Engineer: The target is an animal peptidyl-tRNA hydrolase: MASKLVQYVVVRGDLLRSMSWPTGAVIAQACHACSAVIWLFKDDPNTIEYAKDIDHMHKVVLEAKDEEQLNNISMALTADNIDHKLWIEQPENYVTCLATKPYTKDQIQKYFKKLKLFK

The starting minibinder is: GGLSRKQRRAVMRALKAILQEAKEKNLTAEQLQQLIRQRLRDAKNEEEAEKLLKEMKGMSLDEQIEHLRKYLRKYLAALEADDDDDDDDEQ

Where do they meet?

Analyst: Binder helices 1 and 4 lie against the target helix spanning E68 to D80, around M75, T78 and A79. The site extends to the target's loop residues N81 and D83, strand residues H84 to L86, and helical L40 and F41. Every structure and binding verdict here comes from computation rather than experiment.

Engineer: The starting design is our incumbent. In helix 1, Q20 grazes target T78 and H84, while K23 hydrogen-bonds to target N81 and pairs with D83. In helix 4, R69 also bonds to target N81, and L72 rests against T78 and A79. Would Q20->M + K23->R + R69->V + L72->F leave binding unchanged?

Analyst: No, predicted binding decreases. The variant has no reliable placement, so its contacts are unknown. Valine cannot make the arginine's hydrogen bond, but any of the edits could be responsible.

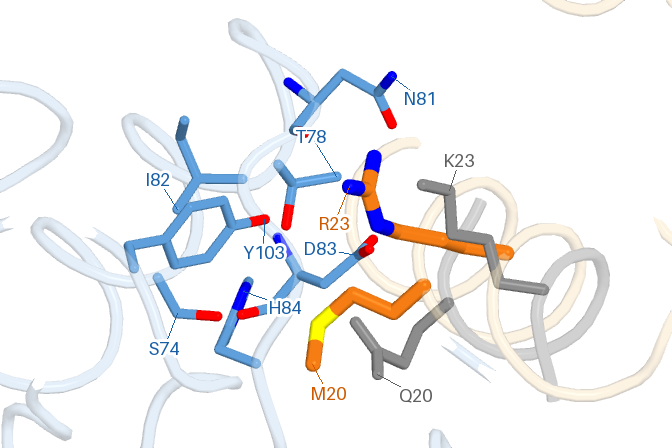
K23->R and Q20->M overlaid on the earlier pose near target T78, N81 and D83, with old side chains gray, new ones orange and target residues blue. Only one of the repeated predictions is pictured each time, with dashes for its possible hydrogen bonds; some don't hold up in repeat predictions, and the text doesn't count them.

Engineer: Binder K16, in helix 1, bonds to target N71 and S74 and touches M75 and T78. Binder L76, in helix 4, meets target M75. Which binds more tightly, K16->M + K23->N + R69->F + L76->K or the incumbent?

Analyst: The incumbent, by prediction. The variant's pose is uncertain. Removing three positive side chains that donate hydrogen bonds while putting a charge beside methionine plausibly hurts.

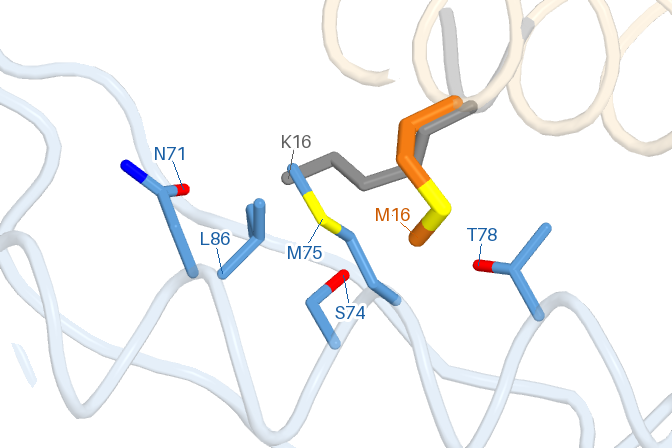
K16->M overlaid on the earlier pose near target N71, S74, M75 and T78.

Engineer: Binder R13, in helix 1, also leans on target M75. Does R13->I + K23->R + L72->E + L76->A outperform the incumbent?

Analyst: No, it is predicted to underperform, with no dependable pose. Trading two leucines for a charge and a methyl group may strip helix 4 of its nonpolar grip.

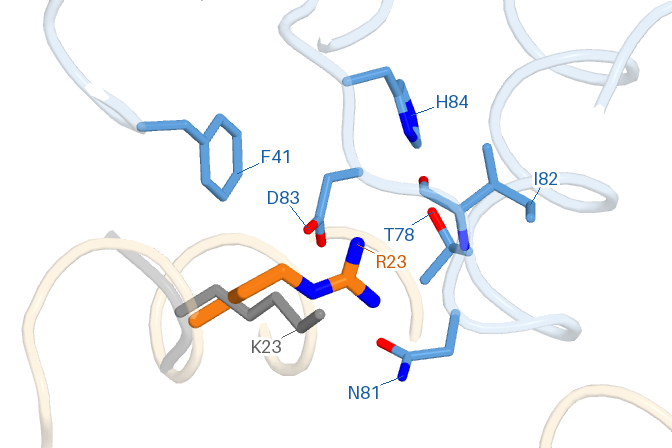
K23->R overlaid on the earlier pose near target F41, N81 and D83.

Engineer: In helix 1, L19 touches target T78, and E24 lies against target L40 and forms a salt bridge with K85. Does L19->N + K23->H + E24->K + L72->Q strengthen or weaken binding?

Analyst: It is predicted to weaken it. The geometry is unresolved, but two leucines turn polar and a lysine would face target K85, either of which could be costly.

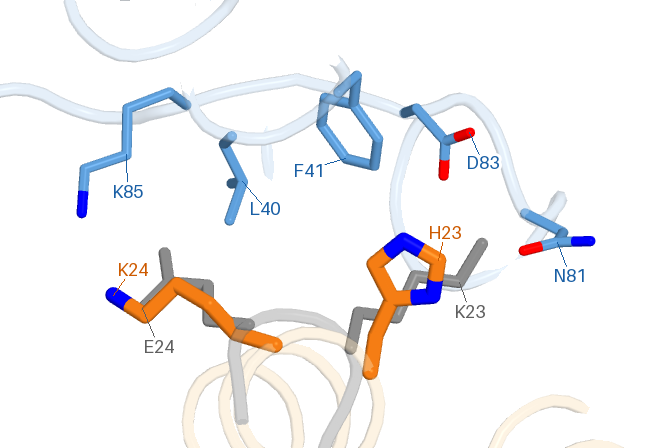
K23->H and E24->K overlaid on the earlier pose near target L40, D83 and K85.

Engineer: Does L72->A alone, shortening the binder side chain against target T78 and A79, weaken the interaction?

Analyst: Yes, the modelled interaction weakens and the pose becomes uncertain. This edit is isolated, so the leucine matters, probably by filling space that alanine leaves empty.

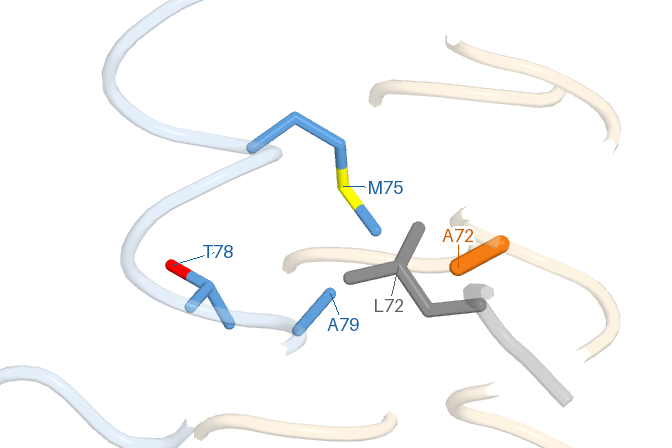
L72->A beside target M75, T78 and A79.

Engineer: Back to the binder lysine that bonds to target N71 and S74. If K16->H were the only difference, would binding stay the same?

Analyst: No, predicted binding increases greatly, and this becomes the incumbent. The histidine keeps the bond to target S74 and the contacts with M75 and T78. Its compact ring may fit better than a flexible lysine. The contacts don't explain the gain, though: its bond to target N71 disappears, as do hydrogen bonds from binder R9, K23 and R73.

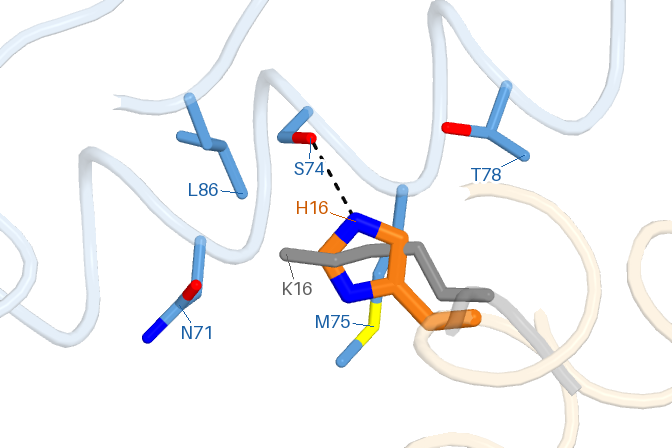
K16->H beside target N71, S74, M75 and T78.

Engineer: Now binder L19 touches target T78, binder K23 meets target F41 and D83, and binder R69 bonds to target N81. In helix 4, R73 pairs with target D80. Which binds more tightly, L19->E + K23->H + R69->M + R73->N or the incumbent?

Analyst: The incumbent is predicted to, by a wide margin. The variant cannot be placed reliably. Losing three positive charges and adding a negative one probably suits the target's two aspartates poorly.

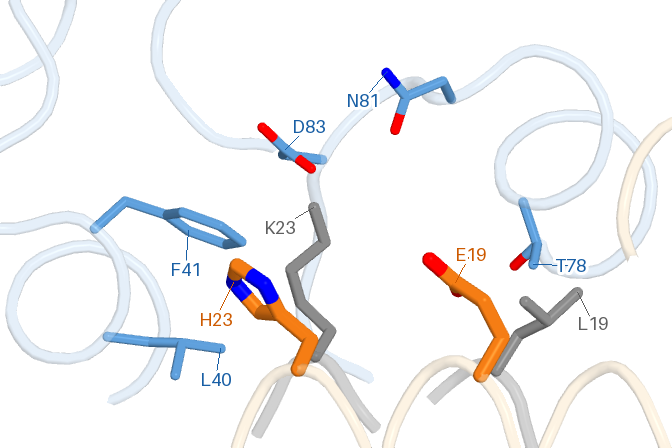
K23->H and L19->E overlaid on the earlier pose near target F41, T78 and D83.

Engineer: Binder R13 now only brushes target M75. I18 in helix 1, and E66 and E80 in helix 4, make no lasting target contact. Does R13->Y + I18->V + E66->Q + E80->D outperform the incumbent?

Analyst: Yes, it is predicted to, and all four edits carry forward. The tyrosine lies against target N71 and M75, while the other three stay off the interface. Binder H16 gains a bond to target T78, and binder K23 and R73 regain theirs to target N81 and the A79 backbone. An aromatic ring against methionine is a plausible cause, but it isn't isolated.

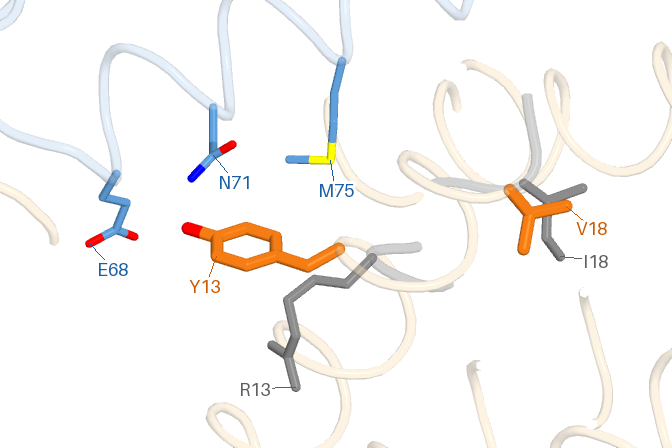
R13->Y and I18->V, with target E68, N71 and M75.

Engineer: In helix 1, R9 pairs with target E68 and M12 skims target M75. In helix 4, I65 and A77 have no steady target partner. Does R9->K + M12->A + I65->Q + A77->E strengthen or weaken binding?

Analyst: It is predicted to strengthen it, making this the incumbent. Lysine keeps the salt bridge, alanine sits against target M75, and the helix 4 edits remain out of contact. Binder R69 loses its bond to target N81. The smaller residue may let helix 1 settle closer, though the credit belongs to the set.

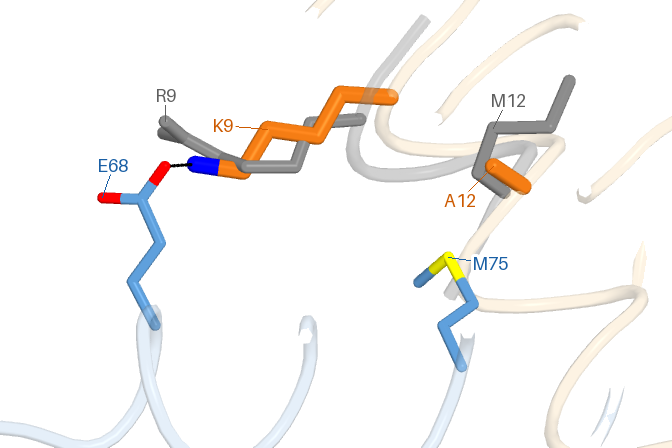
R9->K and M12->A beside target E68 and M75.

Engineer: Binder A12 and Y13 both cover target M75. Binder R69 lies along target A79 and N81, and binder L76 meets target M75 and A76. Does A12->S + Y13->E + R69->K + L76->P weaken the interaction?

Analyst: Yes, severely in the prediction, and the pose shifts. Lysine bonds to target N81, but serine and glutamate hardly reach M75, and proline makes no steady contact. Binder Y75, in helix 4, also leaves target M75. The likely problem is uncovering that methionine, perhaps compounded by proline distorting the helix.

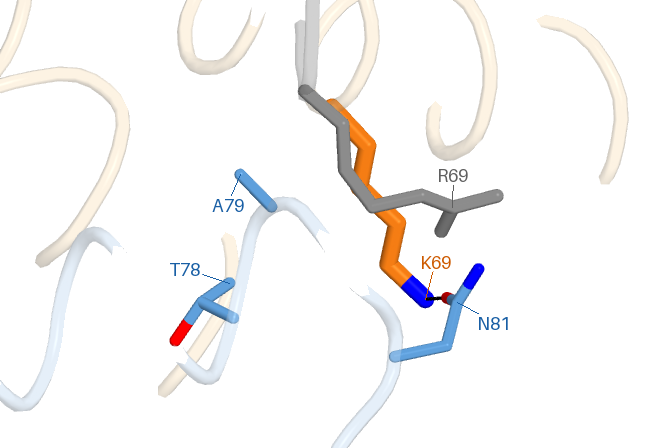
R69->K near target T78, A79 and N81.

Engineer: Binder K9 and E24 pair with target E68 and K85, respectively. Binder Q20 bonds to target T78, and binder L72 touches target M75 and T78. Would K9->E + Q20->L + E24->Y + L72->M leave binding unchanged?

Analyst: Yes, predicted binding stays about the same, so the incumbent remains. Leucine reaches target L86, tyrosine bonds to the backbone of target H84 and L86, and methionine keeps the old leucine's contacts. These gains may offset two lost salt bridges, lost hydrogen bonds and a glutamate placed near target E68.

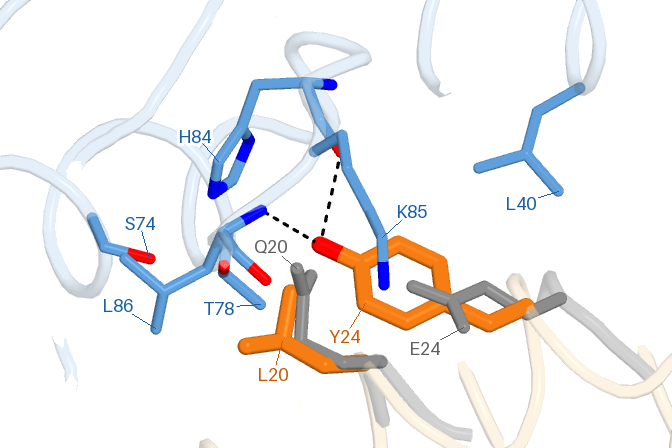
E24->Y and Q20->L near target L40, H84, K85 and L86.

Engineer: Binder A12 and L76 flank target M75. Binder K23 engages target F41, N81 and D83, and binder R73 engages target A79 and D80. Which binds more tightly, A12->T + K23->P + R73->Q + L76->Y or the incumbent?

Analyst: The incumbent, by a large predicted margin. No trustworthy pose emerges. The charges for both aspartate salt bridges are gone, and proline may disrupt helix 1.

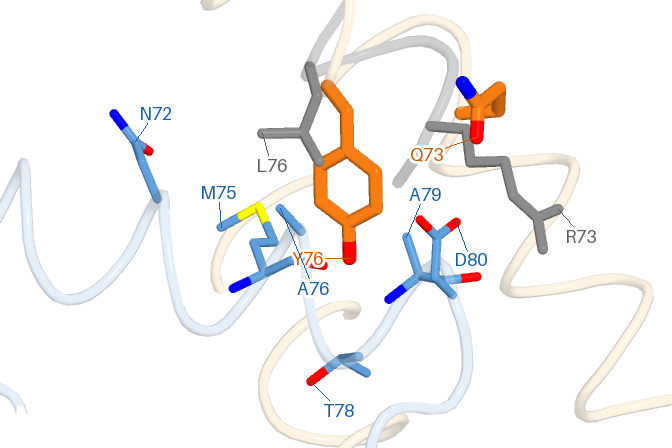
L76->Y and R73->Q overlaid on the earlier pose near target M75, A76, A79 and D80.

Engineer: L35, in binder helix 2, has no regular target contact. Does L35->A outperform the incumbent?

Analyst: No, predicted performance is on par, and the edit isn't kept. Alanine makes no steady contact either, which likely explains the indifference.

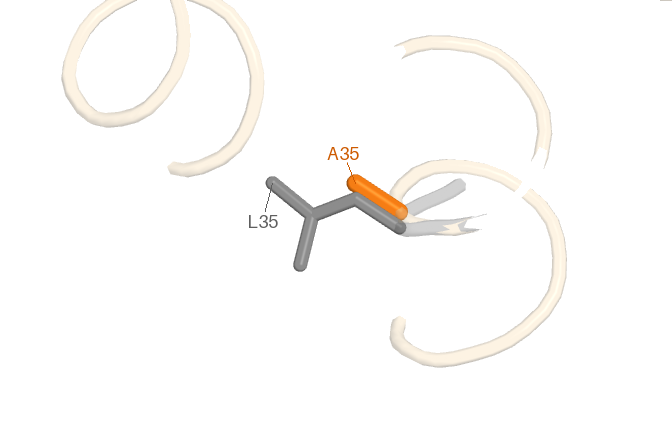
L35->A, with no target residue close enough to draw.

Engineer: L79, in binder helix 4, just grazes target N72. Alongside positions we've discussed, does A12->R + K23->R + R73->M + L79->Q strengthen or weaken binding?

Analyst: It is predicted to weaken it. Binder R12 still touches target M75, and glutamine stays marginal. Binder R23 keeps target F41 and D83 but loses the N81 bond. Methionine touches target A79 but can neither bond to its backbone nor pair with D80. Binder H16 also loses its bond to target T78. Together, these polar losses probably contribute.

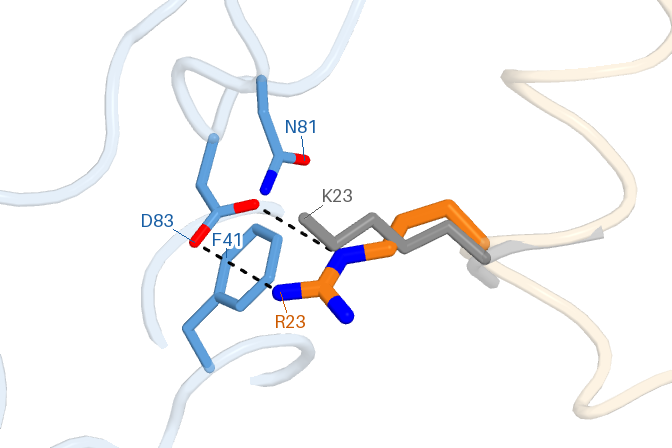
K23->R beside target F41, N81 and D83.

Engineer: Binder H16 bonds to target S74 and T78, binder Y75 touches target M75, and binder E24 and R73 hold their salt bridges. Does H16->T + E24->Q + R73->Y + Y75->F weaken the interaction?

Analyst: Yes, the modelled interaction is much weaker. Threonine still touches target M75 and T78 but makes neither hydrogen bond. Both salt bridges vanish, and phenylalanine loses contact. Binder Q20 gains a bond to target S74, apparently too little compensation.

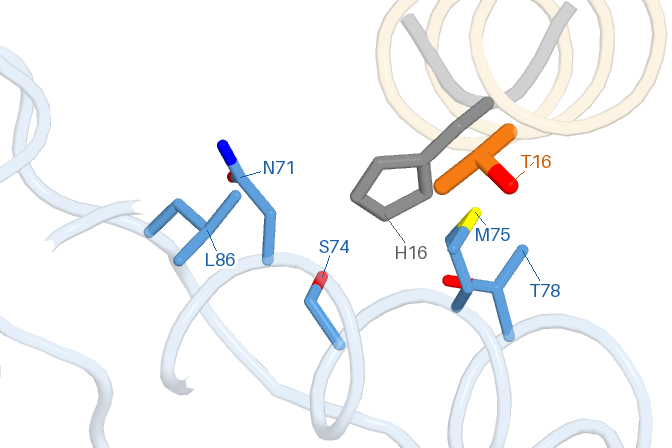
H16->T beside target S74, M75 and T78.

Engineer: Binder L72 sits against target M75 and T78. If L72->W were the only difference, would binding stay the same?

Analyst: No, predicted binding drops sharply. Tryptophan adds contact with target A79, and binder R69 gains hydrogen bonds. But in helix 1, H16 loses its bond to target S74, L19 leaves target T78, and K23 loses its bond to target N81. The bulky ring probably displaces that helix. Since alanine also hurt and methionine was tolerated alongside other edits, medium size seems best.

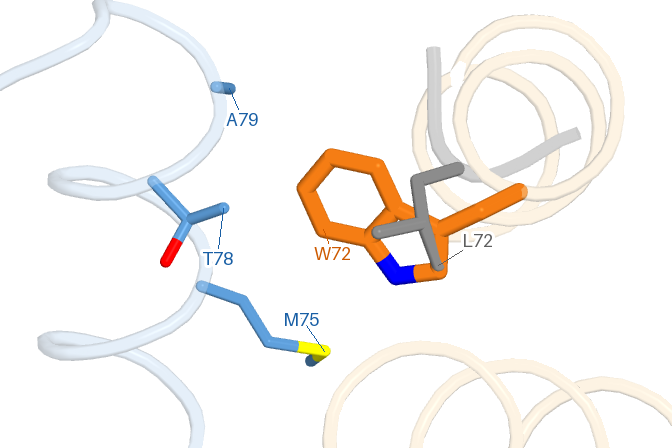
L72->W near target M75, T78 and A79, with the old binder overlaid on the new pose.

Engineer: Binder E24 lies against target L40 and K85, binder R73 holds target A79 and D80, binder Y75 meets target M75, and binder L79 brushes target N72. Which binds more tightly, E24->D + R73->N + Y75->Q + L79->Y or the incumbent?

Analyst: The incumbent is predicted to bind far more tightly. Aspartate keeps the salt bridge to target K85 but loses the packing. Asparagine merely touches target A79, and glutamine leaves M75. Tyrosine's new bond to target E68 seemingly cannot make up for those losses.

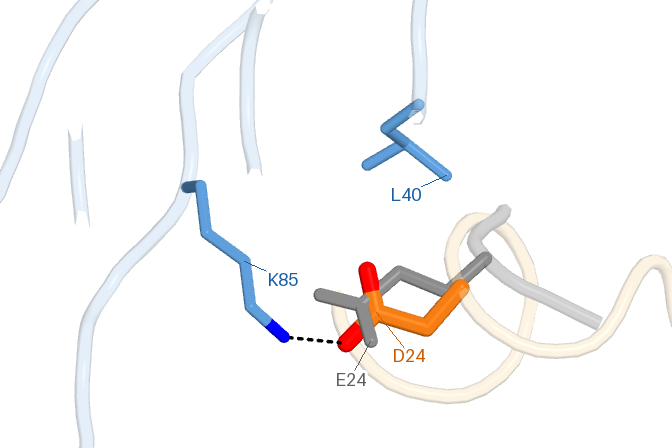
E24->D beside target L40 and K85.

Engineer: Which design comes out best overall?

Analyst: The one carrying K16->H, then R13->Y + I18->V + E66->Q + E80->D, then R9->K + M12->A + I65->Q + A77->E. It has a confidently modelled interface and is predicted to bind far better than the start.

Its sequence is: GGLSRKQRKAVAYALHAVLQEAKEKNLTAEQLQQLIRQRLRDAKNEEEAEKLLKEMKGMSLDEQQQHLRKYLRKYLEALDADDDDDDDDEQ

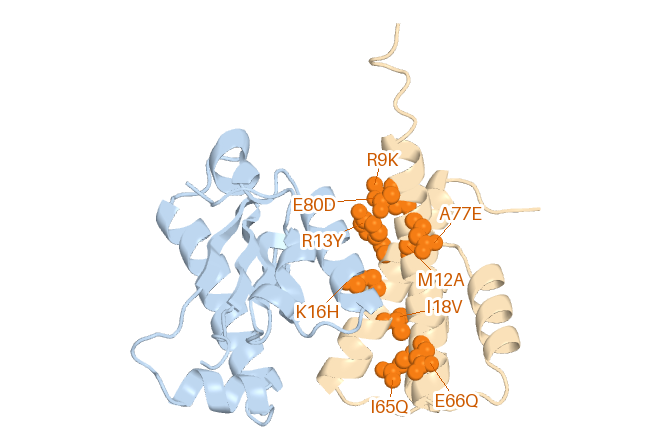
The final complex, with the target pale blue, the binder pale orange and side chains that differ from the start as orange spheres.

Engineer: What does this target want from a binder?

Analyst: The predictions favor close, largely nonpolar cover over target M75 and T78, from binder A12, Y13, L19, L72, Y75 and L76. The clearest single-edit evidence supports histidine at binder position 16, bonding to target S74 and T78, and a medium-sized hydrophobic residue at binder position 72.

Around that core, they favor complementary charges: binder K23 for target D83, R73 for target D80, K9 for target E68 and E24 for target K85. That evidence comes from combined edits, and the last two pairs can be traded for other contacts without a clear predicted cost. The predictions disfavor alanine or tryptophan at binder position 72 and, less directly, prolines in the contact helices, small polar or acidic replacements around target M75, and removing the positive charges that face the target's aspartates.